# Side-chain changes in an antibody against a PQQ synthesis protein

The target is bifunctional coenzyme PQQ synthesis protein C/D from Pseudonocardiaceae, or possibly one domain of it. The binder is an antibody Fv.

Target sequence: MAKPKLRTGVRLTYDRTRETHVLLFPEGVLVPNATAAAVLGLCDGEATVEEITASLGERYSGVRTQEVVALLEKLADRQVVRWT

Starting antibody: VH: QVQLVQSGAEVKKPGASVKVSCKASGYSFLDSSFNWVRQAPRQGLEWMGMIDPEDGSTRYAQKFKDRVTMTRDTSTSTVYMELSSLRSEDTAVYYCARFIAKPEGIRIEVYWGQGTLVTVSS VL: DIVMTQTPLSLSVTPGQPASISCRSSESLLGDEEMLGLYWYLHKPGQPPQLLIYLVSNLDSGVPDRFSGSGSGTDFTLKISRVEAEDVGVYYCMQTVEGPYTFGGGTKVEIK

Predicted starting complex, target first:
């Protein structure tokens, strides 16, 4: 099963100006919404997409695996996340 | 001190290939991607593509995708850009560049190699 | 591809006077998520490009505070409050929001 992991040099870090977490990567900054931030916080190379979706379902209603996959594919295209 | 040191100038005939190297030091080789940018005489800057040194994955600008190959050698901390089927329009200074996100807040630094002149003449 | 259009193409400035350079993108650089990937460089003959501004409005270390960047969406601006002789060169904006990364066409700044 695919297990997403943040690429080396990519960090989810707290931005004091925005008072929220942002995704800092070498080429830029992405300000994720709450769901995206929660997904990214679970991208440790150990959890499957299904496990991430289950974890999100404990906090958010209506989270579907296909939406999590779509988000992760966009992030992989931007070289933010890789599949392990 | 972050450094990118490129290979020396090259003169090539049309139809040949050129391989430019970019040796990195002063920052973890695997922790950020390398970009290749060129500038032809009296022209602007043009992005050619990038390579992630961690897994070797690449992304190329459409204009170059059929002629460019970017590779890396982790044992020497070096990335390479090879451009084939050279034309006179490929005469340019070729730069490697590296974006580096610093852990201290929202800060990005950009480092450039010294540039490599490639001249394509018949 | 996102096209970056710079104006003016050239600028001749009396020393000590302000300068303003515009960069307009063909597509919004905000995307579906808030994405910050707009850079300004100064390129002088015989040297690599020099980073001035990263992420729209942040000065790179060592860049004088007479430089400033602003903008969002499709419209971005680099301002020099007082142009000095060392500011001569060609200025480029660059976007990293979407591949392929693209530069503006350049703005040549000269001292008259």

Numbering is sequential along each chain. Antibody residues are marked HC (heavy chain) or LC (light chain), and unmarked residues belong to the target. Every structure and every verdict on binding comes from prediction, not measurement.

The site centers on the Pro26–Glu27 loop and its largely nonpolar flanking strands, which carry Leu24, Phe25 and Gly28 through Val31. Around them lie Arg7, Thr8, Arg11, Arg18 and the end of a helix at Asp77 and Arg78, followed by Gln79. The starting antibody is the first working design, and each mutant is built on and compared with the current one.

1. HC D31E/E54D is predicted to stabilize the complex. In CDR-H1, HC Glu31 rests against Thr8 as the aspartate did. In CDR-H2, the shorter HC Asp54 gives up a salt bridge to Arg82 but keeps the hydrogen bond to Thr8 and now packs against it. Nearby, HC Ser57 gains a hydrogen bond to Arg7, and HC Arg59 meets Gln79. A closer fit of CDR-H2 may be responsible, though neither change is tested alone. Both enter the working design.

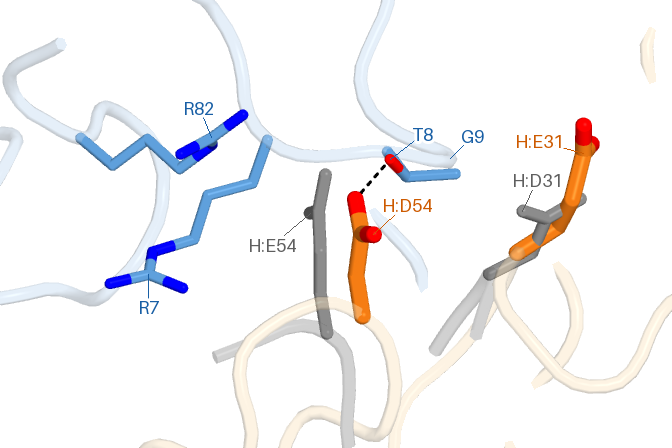
HC D31E/E54D near Arg7, Thr8, Gly9 and Arg82, with old side chains in gray, new ones in orange and target residues in blue. The close-ups each come from a single predicted structure, whose polar contacts are dashed; some don't hold up in repeat predictions, and the text doesn't count them.

2. HC E31Y is disfavored by the calculation. The tyrosine still lies against Thr8, while HC Arg59 loses its packing on Asp77. An acid may suit this arginine-rich edge better than a bulky neutral ring, and HC Glu31 stays.

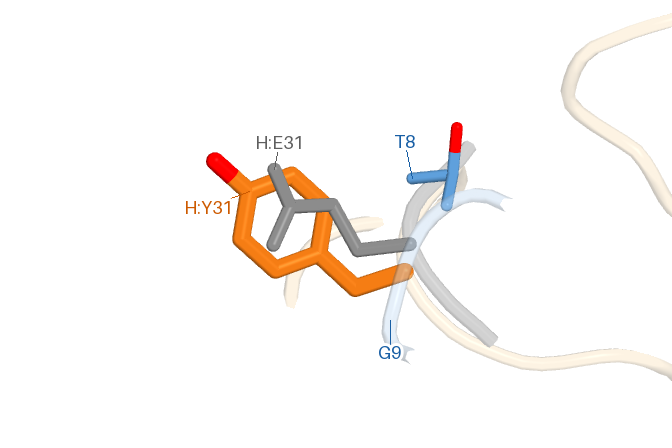
HC E31Y beside Thr8 and Gly9.

3. HC D54N/LC Y39W brings a large predicted loss. HC Asn54 only grazes Thr8, and the hydrogen bond there disappears, as does the one from HC Ser57 to Arg7. In CDR-L1, LC Trp39 touches Glu27 without the tyrosine's hydrogen bond to its backbone. Each change thus removes a polar anchor, so either could be responsible. Neither is kept.

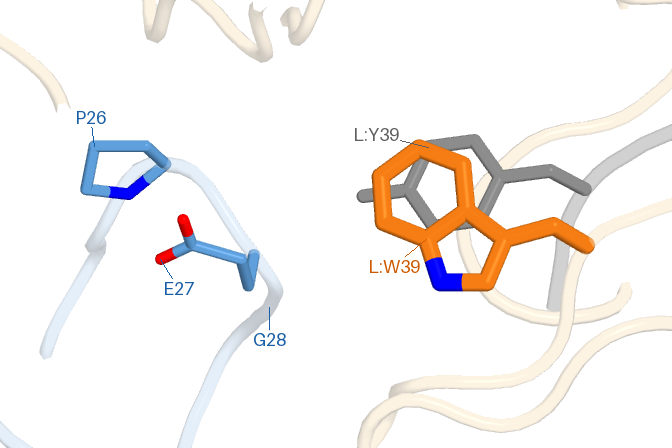
LC Y39W with Pro26, Glu27 and Gly28.

4. LC L36G/L55V makes the antibody far less likely to bind, by the model. In the working design, LC Leu36 of CDR-L1 pairs its backbone with Val29 and packs against it, while LC Leu55 of CDR-L2 covers Gly28 and Val29. The mutant cannot be placed reliably, so its contacts are unknown. Trimming both leucines plausibly strips nonpolar cover from this strand, and both are retained.

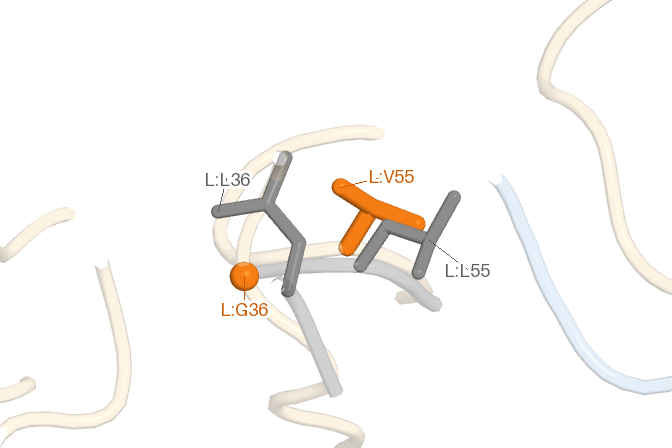
LC L36G/L55V, with the previous antibody superimposed on the mutant's pose.

5. LC L55D is predicted to be severely damaging. Again no dependable binding arrangement emerges. The probable cost is that a carboxylate must shed water beside Gly28 and Val29, which offer no compensating charge. The leucine stays.

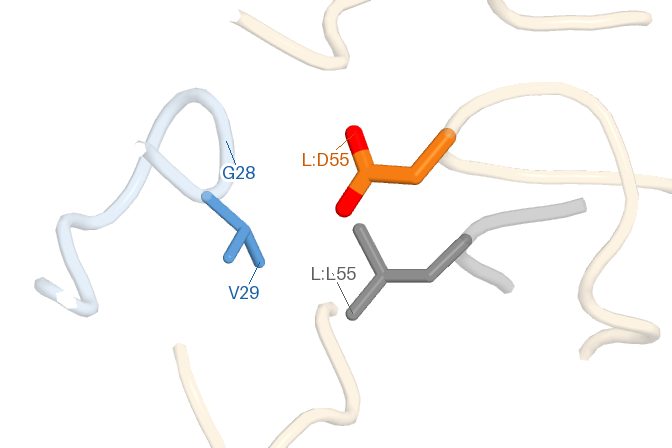
LC L55D next to Gly28 and Val29.

6. HC K102D is predicted to be tolerated, with no clear gain or loss. This CDR-H3 lysine merely brushes Arg11 and Leu24, and the aspartate brushes only Leu24. So little contact probably explains why even a charge reversal hardly matters. The working design is unchanged.

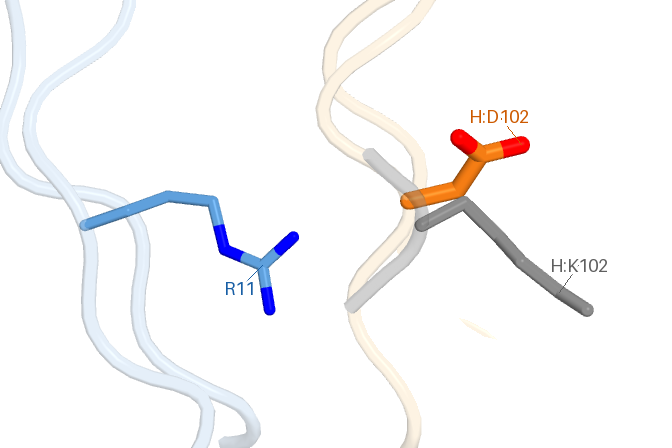
HC K102D near Arg11.

7. LC Y39H is favored by the calculation. Histidine preserves the hydrogen bond to the Glu27 backbone that tyrosine makes and tryptophan lacks. Around it, HC Ala101 gains contact with Phe25, HC Ile108 reaches Glu27, and HC Ser33 replaces HC Ser32 against Pro26. The smaller polar ring may let the target loop settle more snugly between the chains. The change is carried forward.

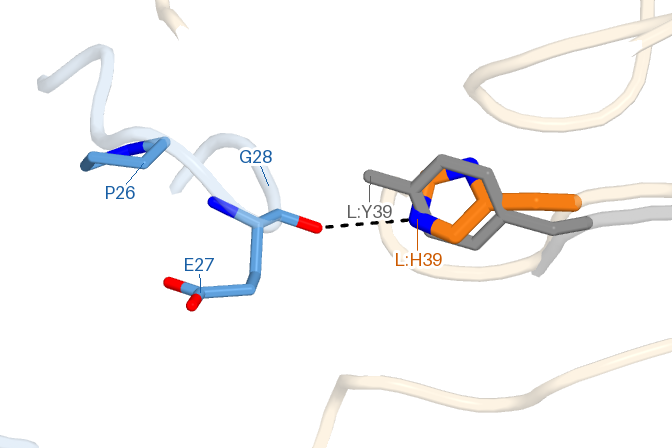
LC Y39H with Pro26, Glu27 and Gly28.

8. HC D55E/I108D is predicted to destabilize the complex greatly. Beforehand, HC Asp55 in CDR-H2 forms a salt bridge with Arg7, and HC Ile108 in CDR-H3 lies across Pro26, Glu27 and Gly28. The mutant yields no trustworthy pose. An acid replacing the isoleucine could both lose packing and repel Glu27, but the longer HC Glu55 may also contribute. Both changes are dropped.

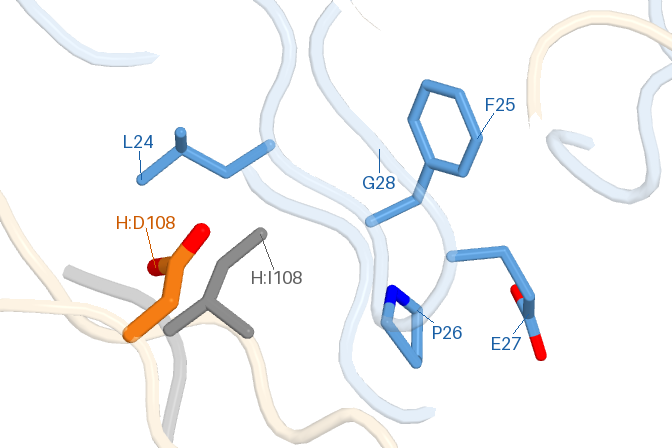
HC I108D and the target stretch from Leu24 to Gly28.

9. HC R59F gives a large predicted loss. The CDR-H2 arginine donates a hydrogen bond to the Asp77 backbone and leans on Gln79. Phenylalanine keeps only the Gln79 contact, and the links from HC Asn35 to Glu27 and from HC Asp55 to Arg7 also vanish. Carbonyls at the end of a helix generally welcome a positively charged donor, which may explain the preference. The arginine remains.

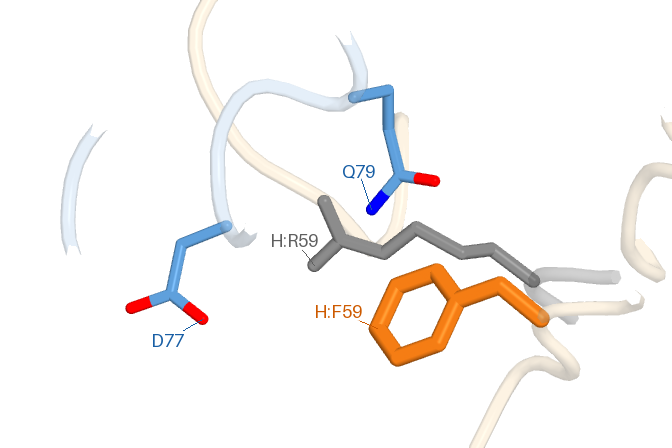
HC R59F beside Asp77 and Gln79.

10. HC A101I/LC H39R is strongly disfavored by the calculation. HC Ala101 in CDR-H3 fits against Leu24 and Phe25 and makes a backbone hydrogen bond to Arg11, while LC His39 holds the Glu27 backbone. With the replacements, the pose is too uncertain to interpret. A branched isoleucine or a long, charged arginine could crowd the center of the interface, and neither is adopted.

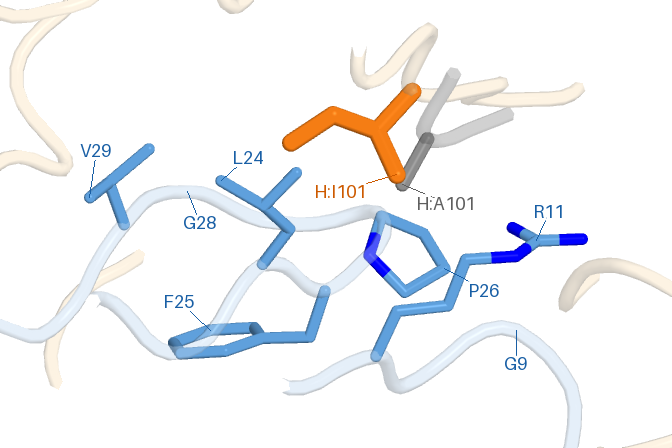
HC A101I among target residues including Arg11, Leu24, Phe25 and Pro26.

11. LC L36I leaves the antibody much less likely to bind, by the model. Isoleucine keeps both the backbone pairing and the packing with Val29, and only the contact between HC Ser33 and Pro26 is lost. The contacts do not explain so large an effect. Leucine is retained.

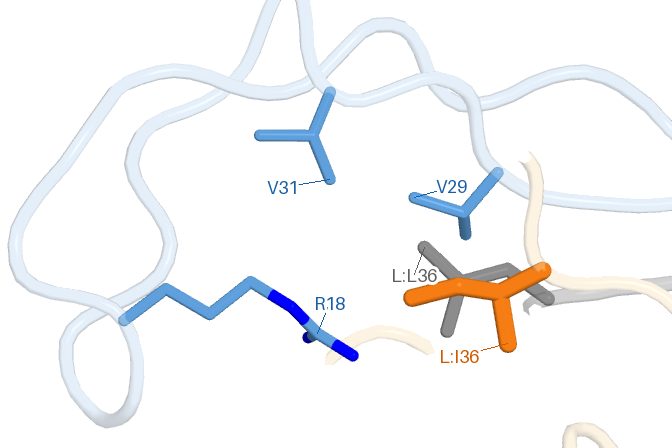
LC L36I with Arg18, Val29 and Val31.

12. LC G99F is predicted to be advantageous. The CDR-L3 glycine has no consistent contact with the target, whereas phenylalanine lies against Arg78 and Gln79. HC Ile108 also gains contact with Leu24, and HC Lys102 a backbone hydrogen bond to Arg11, although HC Pro103 leaves that arginine. The ring probably covers unused surface, since long polar side chains offer methylene groups and flat ends for packing. This change joins the working design.

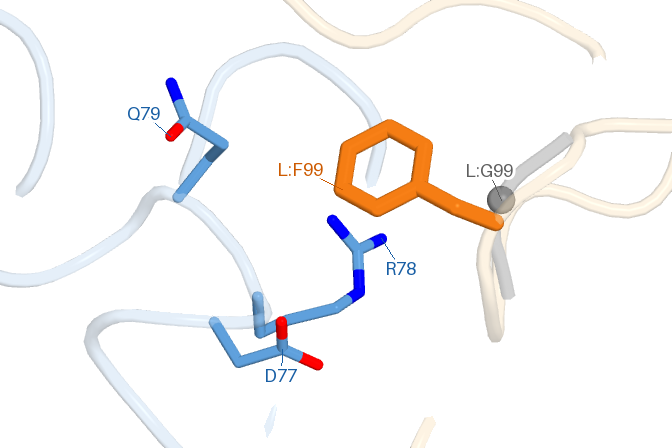
LC G99F near Asp77, Arg78 and Gln79.

13. LC G37N/T96Y results in a predicted loss. In CDR-L1, where glycine only skims Glu27, LC Asn37 contacts Gly28 and hydrogen-bonds to the Val29 backbone. In CDR-L3, LC Tyr96 gains a backbone hydrogen bond with Arg78 but forfeits the threonine's bond to the Glu27 backbone. Arg11 also loses its links to HC Glu31 and HC Lys102. The new contacts apparently fail to repay the old, and the pair is set aside.

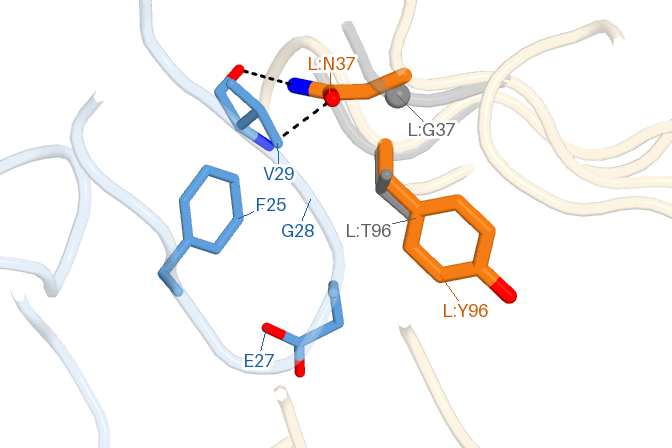
LC G37N/T96Y with Phe25, Glu27, Gly28 and Val29.

14. HC A101F/I108M is predicted to destabilize the complex. HC Phe101 extends its packing to Gly28 and Val29 but loses the backbone hydrogen bond to Arg11. HC Met108 touches only Glu27, whereas isoleucine also covers Leu24, Pro26 and Gly28. The salt bridge from HC Glu31 to Arg11 disappears too. The new shapes may shift CDR-H3, though their effects cannot be separated. Neither is kept.

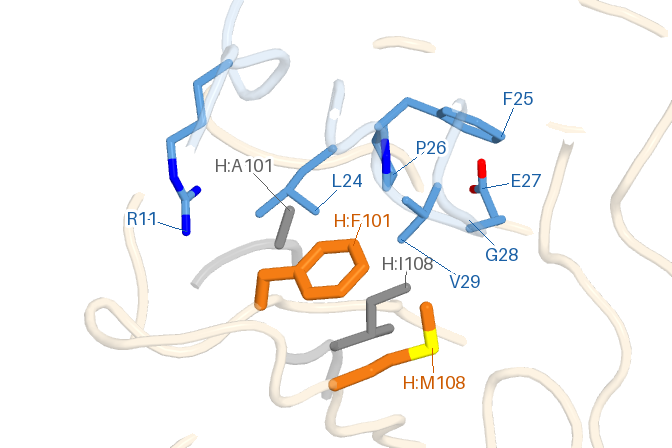
HC A101F/I108M with Arg11 and the stretch from Leu24 to Val29.

15. HC N35Y/D54H is predicted to be highly damaging. In CDR-H1, HC Tyr35 hydrogen-bonds to Glu27 as the asparagine did. HC His54 touches Thr8 and Arg82 but lacks the aspartate's hydrogen bond to Thr8. Arg7 gains a hydrogen bond from HC Ser33, yet loses one from HC Ser57 and its salt bridges with HC Asp52 and HC Asp55. Disruption of this network, by either change, is a likely cause. The working design stands.

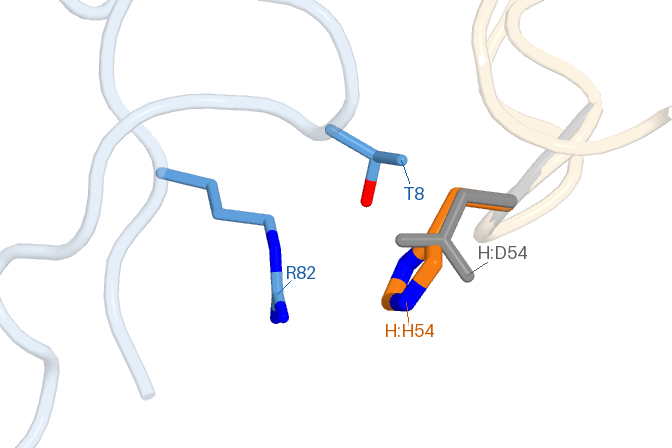
HC D54H beside Thr8 and Arg82.

The best design overall is mutant 12, which carries HC D31E/E54D and LC Y39H/G99F. By the model, it is far more likely to bind than the starting antibody, and its interface is predicted with confidence.

Final antibody: VH: QVQLVQSGAEVKKPGASVKVSCKASGYSFLESSFNWVRQAPRQGLEWMGMIDPDDGSTRYAQKFKDRVTMTRDTSTSTVYMELSSLRSEDTAVYYCARFIAKPEGIRIEVYWGQGTLVTVSS VL: DIVMTQTPLSLSVTPGQPASISCRSSESLLGDEEMLGLHWYLHKPGQPPQLLIYLVSNLDSGVPDRFSGSGSGTDFTLKISRVEAEDVGVYYCMQTVEFPYTFGGGTKVEIK

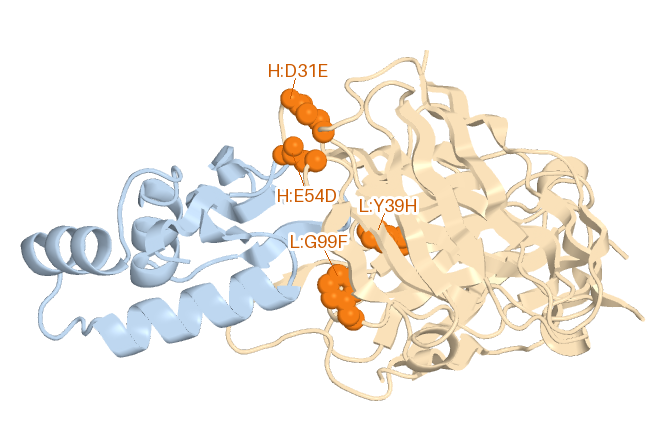
The whole final complex, with the target in pale blue, the antibody in pale orange and side chains that differ from the start as orange spheres.

Against this target, the predictions favor a closely fitted nonpolar center. HC Phe99, HC Ala101 and HC Ile108 cover the stretch from Leu24 to Gly28, while LC Leu36 and LC Leu55 cover Val29, and the CDR-L1 backbone pairs with that strand. Glu27 is best met by compact hydrogen-bonding groups, with LC His39 and LC Thr96 at its backbone and HC Ser33 and HC Asn35 as further partners.

At the rim, the predictions favor acids: HC Glu31 for Arg11, HC Asp52 and HC Asp55 for Arg7, and HC Asp54 for Thr8. The helix end suits a positive donor, HC Arg59, and an aromatic ring, LC Phe99. The peripheral HC Lys102 tolerates charge reversal. The calculation disfavors designs that put charge on the nonpolar center, shrink or reshape the two leucines, or add bulk at the expense of hydrogen bonds to Thr8, Arg11, Glu27 or Asp77.